# Substitutions in an antibody Fv modelled against ferrous iron transport protein A

Target, ferrous iron transport protein A (residues written without a prefix): MKNLREAKIGETVTVVKLRGEGAVKRRIMDMGLTKGATVYIRKVAPLGDPIEVTVRGYELSLRKADAELIDVE

Starting Fv (heavy chain H: and light chain L:, each numbered sequentially): VH: QVQLLQSGAELVRPGASVTLSCKASGYTSGGAPRHWVKQTPVRGLDWIGAFPPYQDKQASNQKVKGRAILTADKSSSTAYMELRSLTSEDSAVYYCTRFRGGEFFPVWGTGTTVTVSS VL: DVLMTQTPLSLPVSLGGQASISCRSSQSFPNKPLLAELEWYLQKPGQSPKLLIYKASSRASGVPDRFSGSGSGTDFTLKISRVETEDLGVYYCFQSLRPPVTFGGGTKLEIK

This is the structural model for those sequences.
């Protein structure tokens, strides 16, 4: 199972599963990263953190730690 | 039950700035990004942008060209929008809203009317 | 920007009748992501918009089953059976697949 941090610039992926519990999972869901969402990888910073994506019609910057909790296909 | 409480009506002159607020109350994560939507009779509903409070960068509609500055204070669960260099075209009702559970905007504030007049 | 074109602009109906509102997008949407990212809102006079339909066809909590959404690709429809006075207002479609998110121009439902 690939996670969102492992996706490459220019790749389009679909959210399959969110890992994590409680407030961290809720935070990720509240940004629109829910099962079935289409995510496009726009940019990745030199150290892999943050990554910039398009999801649900808006652009979002994600920390590495959050992106690692988002399983994609 | 979540409510979004918006600041009161504003009457301002062209060229001025105004800051609108949107406070979340009730059960909420406190960190949910607030989205801002402009409404006029002619253009209907236009998305302005959002500020996810866990990152340093706002998402914006390019039509506002950096005149809408979006911020948030997570400790008070309050989002802010500053509109700069106001013109009569900025006269509108401004709503805040938020994403929840796969529904894009299930919760809307009551709106803030901004009137720009000389 | 994805342009969402609604027709008609004004829709007079009889109480108890049926209404049908069309929303057409300027770009074709993929089936799977599109169904997740098309919504319908109602704004009653003097009120904020309220969510009616998400994922093109799923009713939001508290929305009666006389509201139904359908469509795919570029063409989407909201149908209202047995129209009641509480259904009056302006209906907007909404897409969130491509930035920036955009609304349709609105359809005013009114009693003839």
């Amino acid at each position: 199972m690939k996670n969102l941090r492992e996706a490459k610039i220019g790749e389009t992926v679909t959210v399959v599963k969110l890992r994590g519990e409680g407030a961290v999972k809720r935070r990720i869901m509240d940004m629109g990263l829910t099962k079935g969402a289409t995510v496009y990888i726009r940019k990745v910073a030199p150290l892999g953190d943050p990554i910039e994506v398009t999801v649900r019609g808006y652009e979002l910057s994600l920390r590495k730690a959050d992106a690692e909790l988002i399983d994609v296909e | 039950q979540v409510q979004l409480l918006q600041s009161g009506a504003e009457l301002v002159r062209p060229g001025a700035s105004v800051t609108l607020s949107c406070k979340a109350s009730g059960y909420t994560s406190g960190g949910a990004p607030r989205h801002w939507v402009k409404q006029t009779p002619v253009r209907g509903l236009d998305w302005i942008g959002a500020f996810p409070p866990y990152q340093d960068k706002q998402a914006s509609n390019q039509k506002v060209k950096g005149r809408a500055i979006l911020t948030a204070d997570k400790s008070s669960s309050t989002a802010y929008m500053e509109l700069r260099s106001l013109t009569s075209e900025d006269s509108a009702v401004y709503y805040c809203t938020r994403f929840r559970g796969g529904e894009f905007f299930p919760v809307w504030g009551t709106g803030t009317t901004v009137t720009v007049s000389s | 920007d994805v342009l969402m074109t609604q027709t008609p602009l004004s829709l007079p109906v009889s109480l108890g009748g049926q209404a049908s509102i069309s929303c057409r997008s300027s770009q074709s949407f993929p089936n799977k992501p599109l169904l997740a990212e098309l919504e319908w809102y109602l704004q009653k006079p003097g009120q904020s918009p309220k969510l009616l339909i998400y994922k093109a066809s799923s009713r939001a909590s508290g929305v009666p089953d006389r509201f139904s959404g359908s469509g795919s690709g570029t063409d989407f429809t909201l149908k209202i059976s047995r129209v009641e006075t509480e259904d009056l207002g302006v209906y907007y479609c909404f897409q969130s697949l491509r930035p920036p998110v955009t609304f349709g121009g609105g359809t005013k439902l009114e009693i003839k």

All structures and binding outcomes described here were predicted by computation, and none was measured.

## 1. Mutant H:P52L

H:P52L, in CDR-H2, was superior to the starting design by the score and became the baseline. Like the proline, the leucine lay against Y58 on a target strand, but the pose shifted. H:Y54 reached D30, H:K57 hydrogen-bonded to the E59 backbone and L:L97 met T38, while H:Q55 stopped packing against S61. Since position 52 kept its partner, the benefit may have come from how a more flexible aliphatic residue seated the loop.

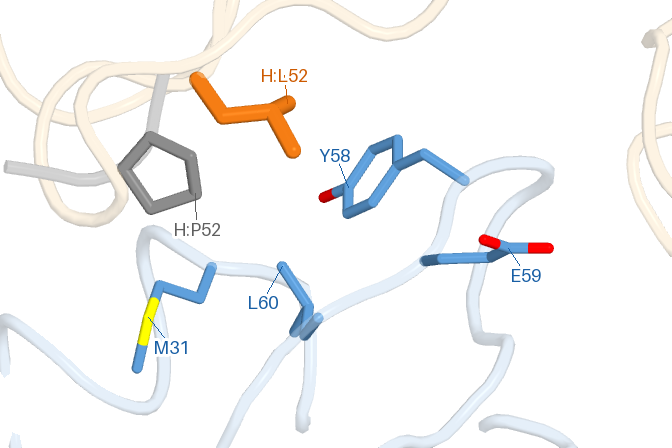
H:P52L with the old side chain in gray, the new one in orange and target residues M31, Y58, E59 and L60 in blue. Only one of the repeated predictions is pictured each time, with dashes for its possible hydrogen bonds; the discussion ignores those that don't recur across predictions.

## 2. Mutant H:G31K

With H:G31K in CDR-H1, computed binding stayed about level, and the baseline was retained. Lysine might have paired with the acidic D30, but it only grazed that residue, as glycine had. A new hydrogen bond from the H:G102 backbone to T34 and contact between L:E37 and T38 brought no evident advantage.

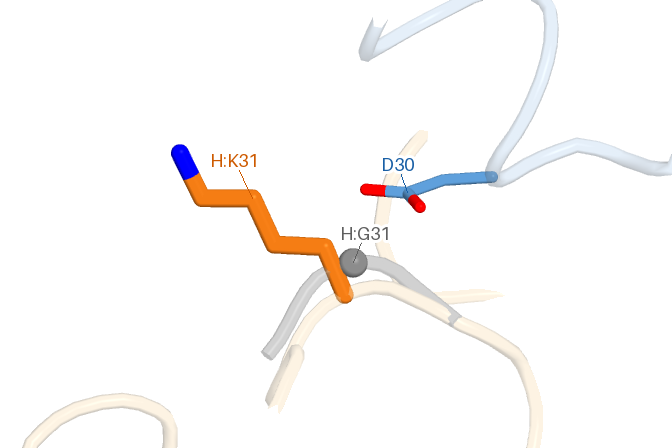
H:G31K beside target residue D30.

## 3. Mutant H:A59P + L:R98T

H:A59P + L:R98T scored much like the baseline and was not adopted. In CDR-H2, proline and alanine alike only brushed Y58, and neither residue at L:98 in CDR-L3 engaged the target steadily. Gains elsewhere, at D30, T34 and T38, may have been offset by the loss of the H:K57 bond to E59 and the L:L97 contact with T38.

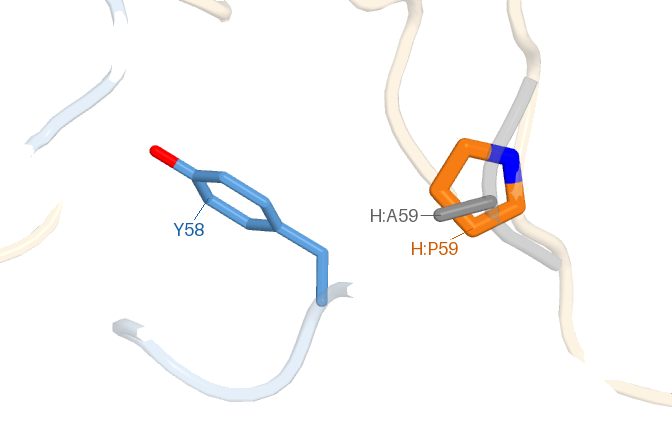
H:A59P beside target residue Y58.

## 4. Mutant H:Y54V

The modelled interaction became weaker with H:Y54V, which was discarded. This CDR-H2 tyrosine had rested against R27, D30 and M31 on the target helix. Valine kept R27 and M31 but no longer reached D30, suggesting that the broad aromatic ring covered the helix in a way a short, branched side chain could not.

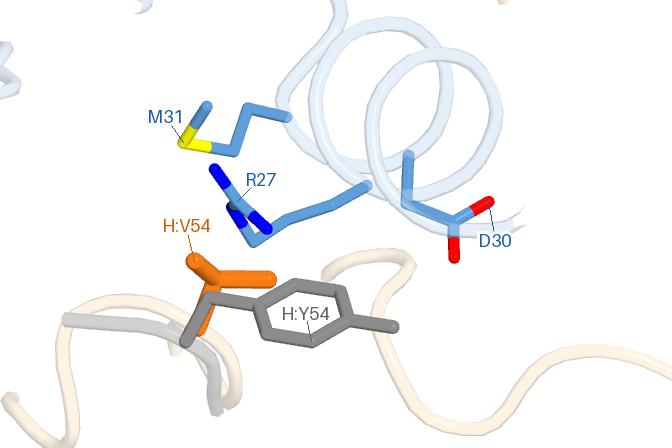
H:Y54V with target residues R27, D30 and M31.

## 5. Mutant L:L34Q

Computed binding went up with L:L34Q in CDR-L1, and this mutant became the baseline. Leucine had made only glancing contact with T14 and T38. Glutamine settled against T14 and hydrogen-bonded to both threonines through its own backbone, so a polar residue may have suited this hydroxyl-bearing strand surface better.

The pose also moved. H:H35 bonded to the R56 backbone, H:A59 met Y58 and H:F99 met D30, whereas the H:Q55 bond to S61 and the L:L97 contact with T38 disappeared. The gain therefore need not have been purely local.

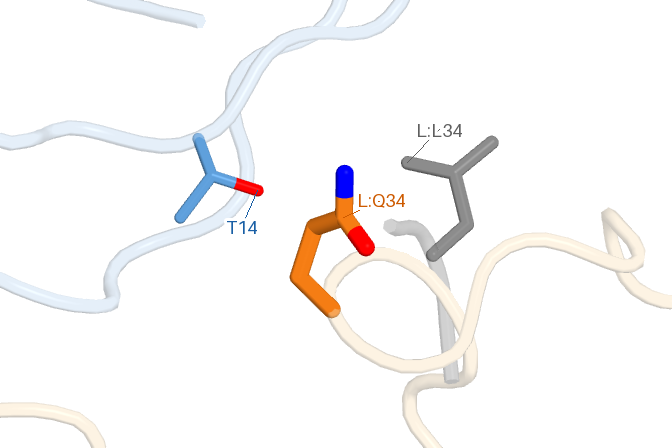
L:L34Q beside target residue T14, with the old binder laid onto the new pose.

## 6. Mutant H:P33V + H:L52V

H:P33V + H:L52V strengthened the modelled interaction, and both substitutions were carried into the baseline. In CDR-H1, valine kept the proline's contact with Y58, added M31 and formed a backbone-to-backbone hydrogen bond with D30. Proline lacks an amide hydrogen, so replacing it plausibly allowed that bond. In CDR-H2, H:V52 touched L60 as well as Y58, extending the hydrophobic contact.

H:Q55 regained its packing and hydrogen bond with S61, while the bonds from H:H35 to R56, H:K57 to E59 and L:Q34 to T38 were lost. Neither substitution was made alone, so the credit could not be divided.

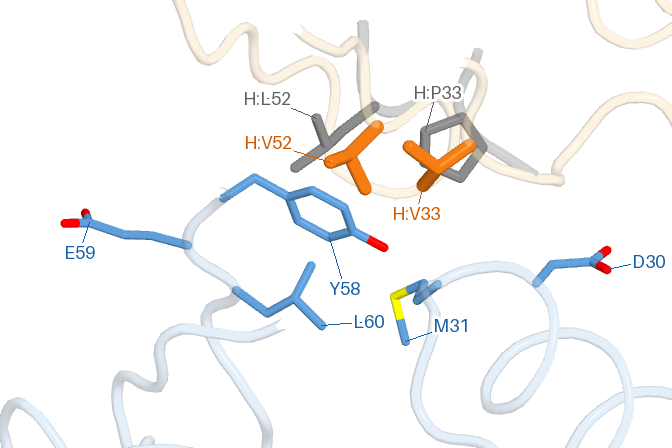
H:P33V + H:L52V with target residues D30, M31, Y58, E59 and L60.

## 7. Mutant H:T28D + L:Q34Y

H:T28D + L:Q34Y left computed binding essentially unchanged, and the baseline stood. H:28, in CDR-H1, had no lasting target contact as either residue. The tyrosine at L:34 preserved the packing and backbone bond with T14 and extended to E73, while neighbouring L:L35 met V13. The wider coverage gave no detectable return.

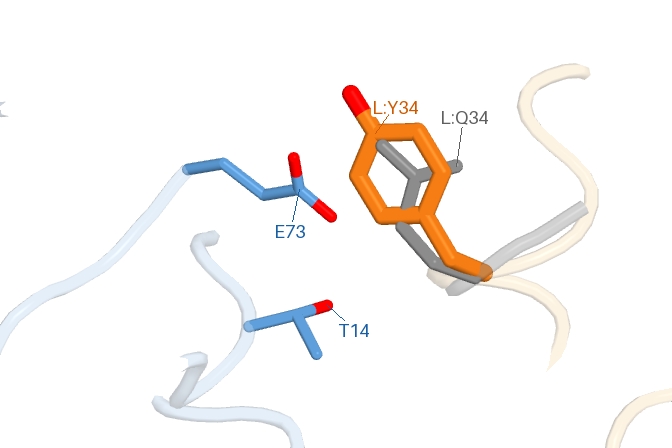
L:Q34Y with target residues T14 and E73.

## 8. Mutant L:L35F + L:E37S

The CDR-L1 pair L:L35F + L:E37S was comparable to the baseline by the score and was set aside. Phenylalanine added V13 to the leucine's contact with T12, but the short serine gave up the glutamate's hydrogen bond and close contact with T38. The effects may have cancelled, or both may have been small.

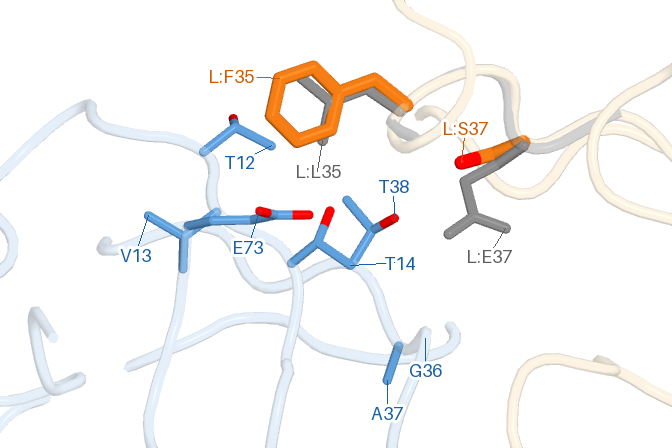
L:L35F + L:E37S with target residues T12, V13, T14, G36, A37, T38 and E73.

## 9. Mutant L:L35Y

L:L35Y made little difference to the modelled interaction and was not kept. Tyrosine covered T12 and V13 and hydrogen-bonded to the backbones of T12 and E73, and the L:Q34 backbone bond to T38 returned. These additions did not explain the flat outcome, although bonds at an exposed edge may merely replace bonds to water.

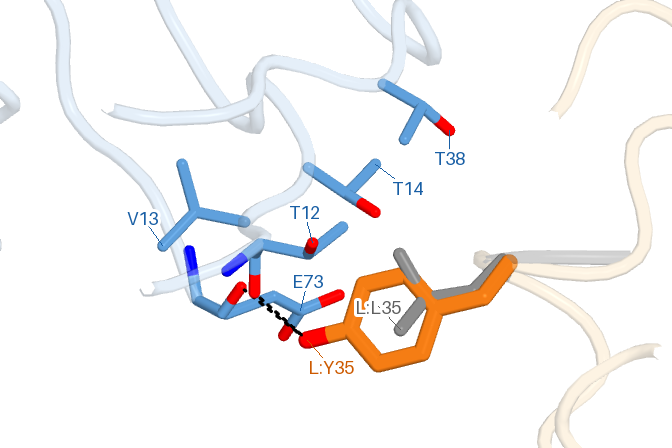
L:L35Y with target residues T12, V13, T14, T38 and E73.

## 10. Mutant L:Q34N

Computed binding held steady with L:Q34N, so glutamine remained. The shorter amide still lay against T14, but its backbone bonded to T38 instead, and its side chain bonded to E73. Elsewhere, H:Q55 lost its packing with S61. Glutamine, tyrosine and asparagine all combined a polar group with T14 contact, which may have mattered more than the exact bonding partner.

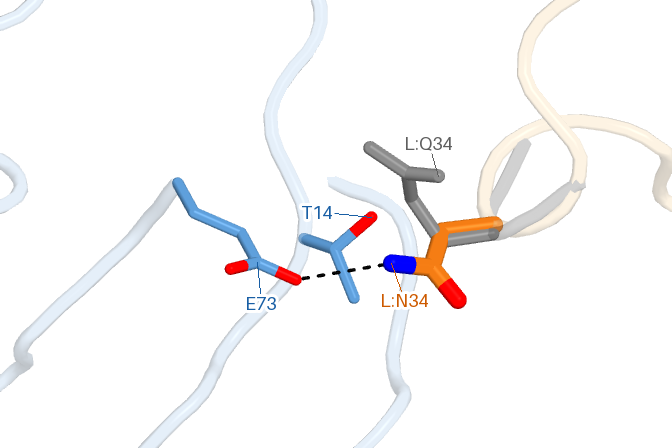
L:Q34N with target residues T14 and E73.

## 11. Mutant H:G31R + H:G101A

H:G31R + H:G101A was neither superior nor inferior by the score, and the baseline continued. Arginine, like lysine earlier, only skimmed D30. In CDR-H3, alanine preserved the glycine's hydrogen bonds to the target loop residues T34 and R56. Those bonds came from the binder's backbone, which probably explained why an added methyl group was tolerated.

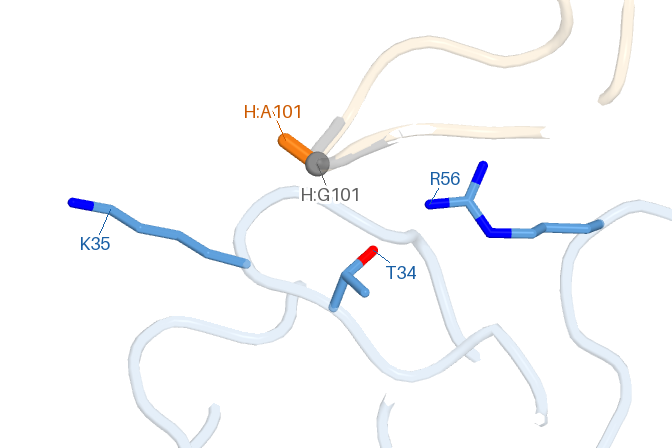
H:G101A with target residues T34, K35 and R56.

## 12. Mutant H:V33S

With H:V33S the modelled interaction was about as strong as before, and valine was retained. Serine kept the backbone bond with D30 and the contact with Y58, trading M31 packing for side-chain hydrogen bonds to Y58 and the D30 backbone. Elsewhere, contacts were gained at R56 and Y58 and lost at S61 and T14. The similar performance of polar and nonpolar residues suggested that their shared backbone bond mattered more than side-chain character.

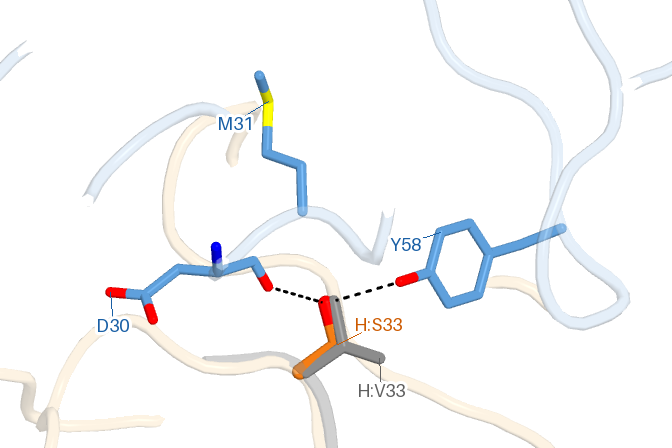
H:V33S with target residues D30, M31 and Y58.

## 13. Mutant H:A50G + H:F104N

H:A50G + H:F104N produced no clear change in computed binding and was not carried forward. Glycine removed a marginal CDR-H2 contact with Y58. In CDR-H3, asparagine hydrogen-bonded to R56 where phenylalanine had leaned against it, and CDR-L1 gained contacts with T38 and V13. Arginine offers both a flat surface and hydrogen-bond donors, so either partner may have served.

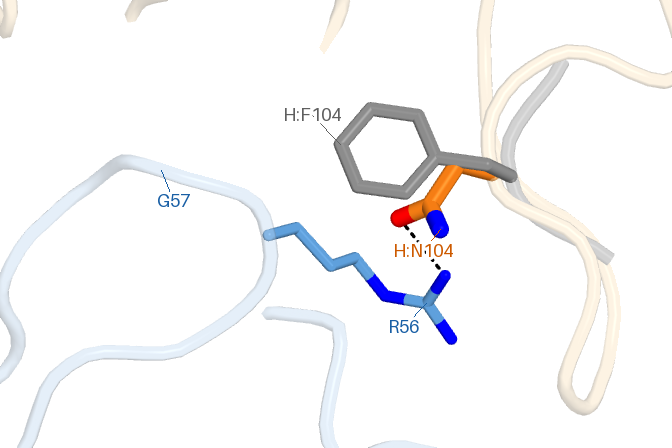
H:F104N with target residues R56 and G57.

## 14. Mutant H:F99Y

The CDR-H3 substitution H:F99Y roughly matched the baseline by the score and did not replace it. The ring stayed against G32 and R56, and the new hydroxyl bonded to the backbones of M29, D30 and G32 at the end of the helix. However, both this residue and H:A32 ceased packing against D30, which may have balanced the polar gains.

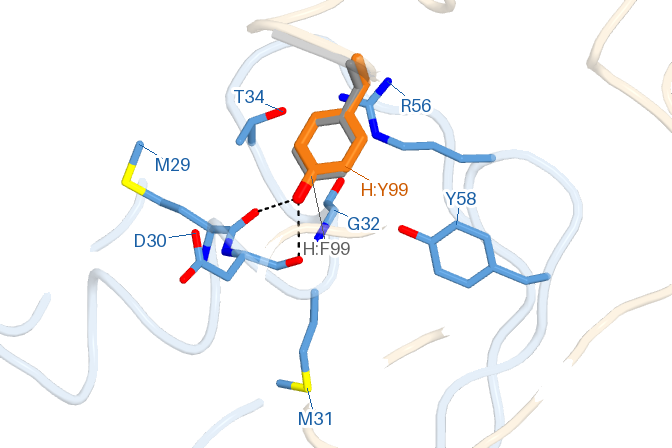
H:F99Y with target residues M29, D30, M31, G32, T34, R56 and Y58.

## 15. Mutant H:T28W + H:A50T

Computed binding went down with H:T28W + H:A50T, and the pair was rejected. Tryptophan found no stable target contact, while the threonine at H:50 pressed on Y58, which alanine had only brushed. H:A59 lost Y58, and H:F99 lost D30 and G32, although other CDR-H3 residues gained contacts with R56, K35 and M29. Crowding near Y58 could have displaced the loops, but an indirect effect of the tryptophan could not be excluded.

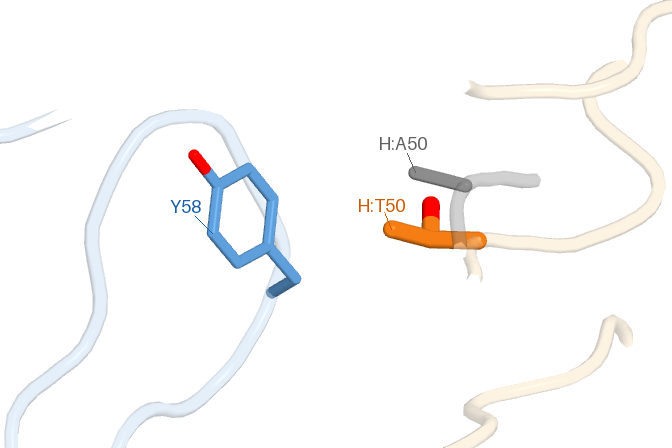
H:A50T beside target residue Y58.

## The final design and the target's preferences

The best design was mutant 6, which carried H:P33V + H:P52V + L:L34Q relative to the start. It was far superior to the starting Fv by the score, and its interface was predicted with confidence.

Final Fv: VH: QVQLLQSGAELVRPGASVTLSCKASGYTSGGAVRHWVKQTPVRGLDWIGAFVPYQDKQASNQKVKGRAILTADKSSSTAYMELRSLTSEDSAVYYCTRFRGGEFFPVWGTGTTVTVSS VL: DVLMTQTPLSLPVSLGGQASISCRSSQSFPNKPQLAELEWYLQKPGQSPKLLIYKASSRASGVPDRFSGSGSGTDFTLKISRVETEDLGVYYCFQSLRPPVTFGGGTKLEIK

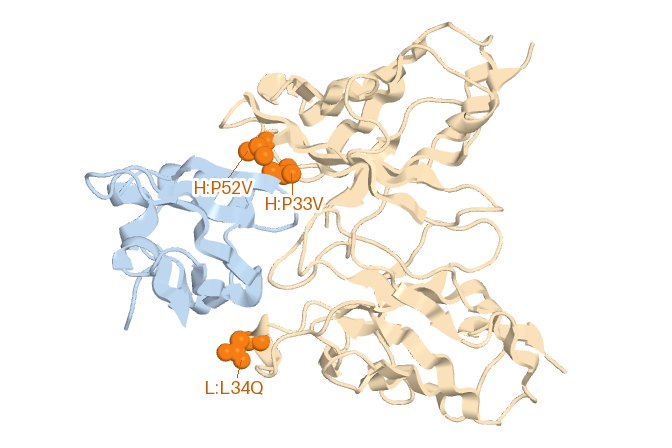
The final complex, with the target in pale blue, the binder in pale orange and side chains that differ from the start as orange spheres.

The predictions favored a heavy chain covering the target's helix and the strand around Y58. The preferred arrangement had an aliphatic residue at H:52 against Y58 and L60, a large aromatic at H:54 across R27, D30 and M31, and a small residue at H:33, valine or serine, bonding through its backbone to D30. H:H35 and H:A59 also bordered Y58, while H:Q55 bonded to S61 and H:K57 formed a salt bridge with E52, although the roles of H:35, H:55 and H:57 were not tested by substitution.

Around G32, T34, K35 and R56, the modelled interface relied on CDR-H3 backbone bonds and a ring at H:99, either phenylalanine or tyrosine. On the light chain, the predictions favored a polar residue at L:34 against T14, with glutamine, asparagine and tyrosine performing alike.

They argued against shrinking H:Y54 to valine, against enlarging H:28 and H:50 together, and against keeping the original prolines at H:33 and H:52. Positive charge at H:31 and larger rings at L:35 offered no predicted benefit, and additional hydrogen bonds alone were a poor guide to which mutant scored better.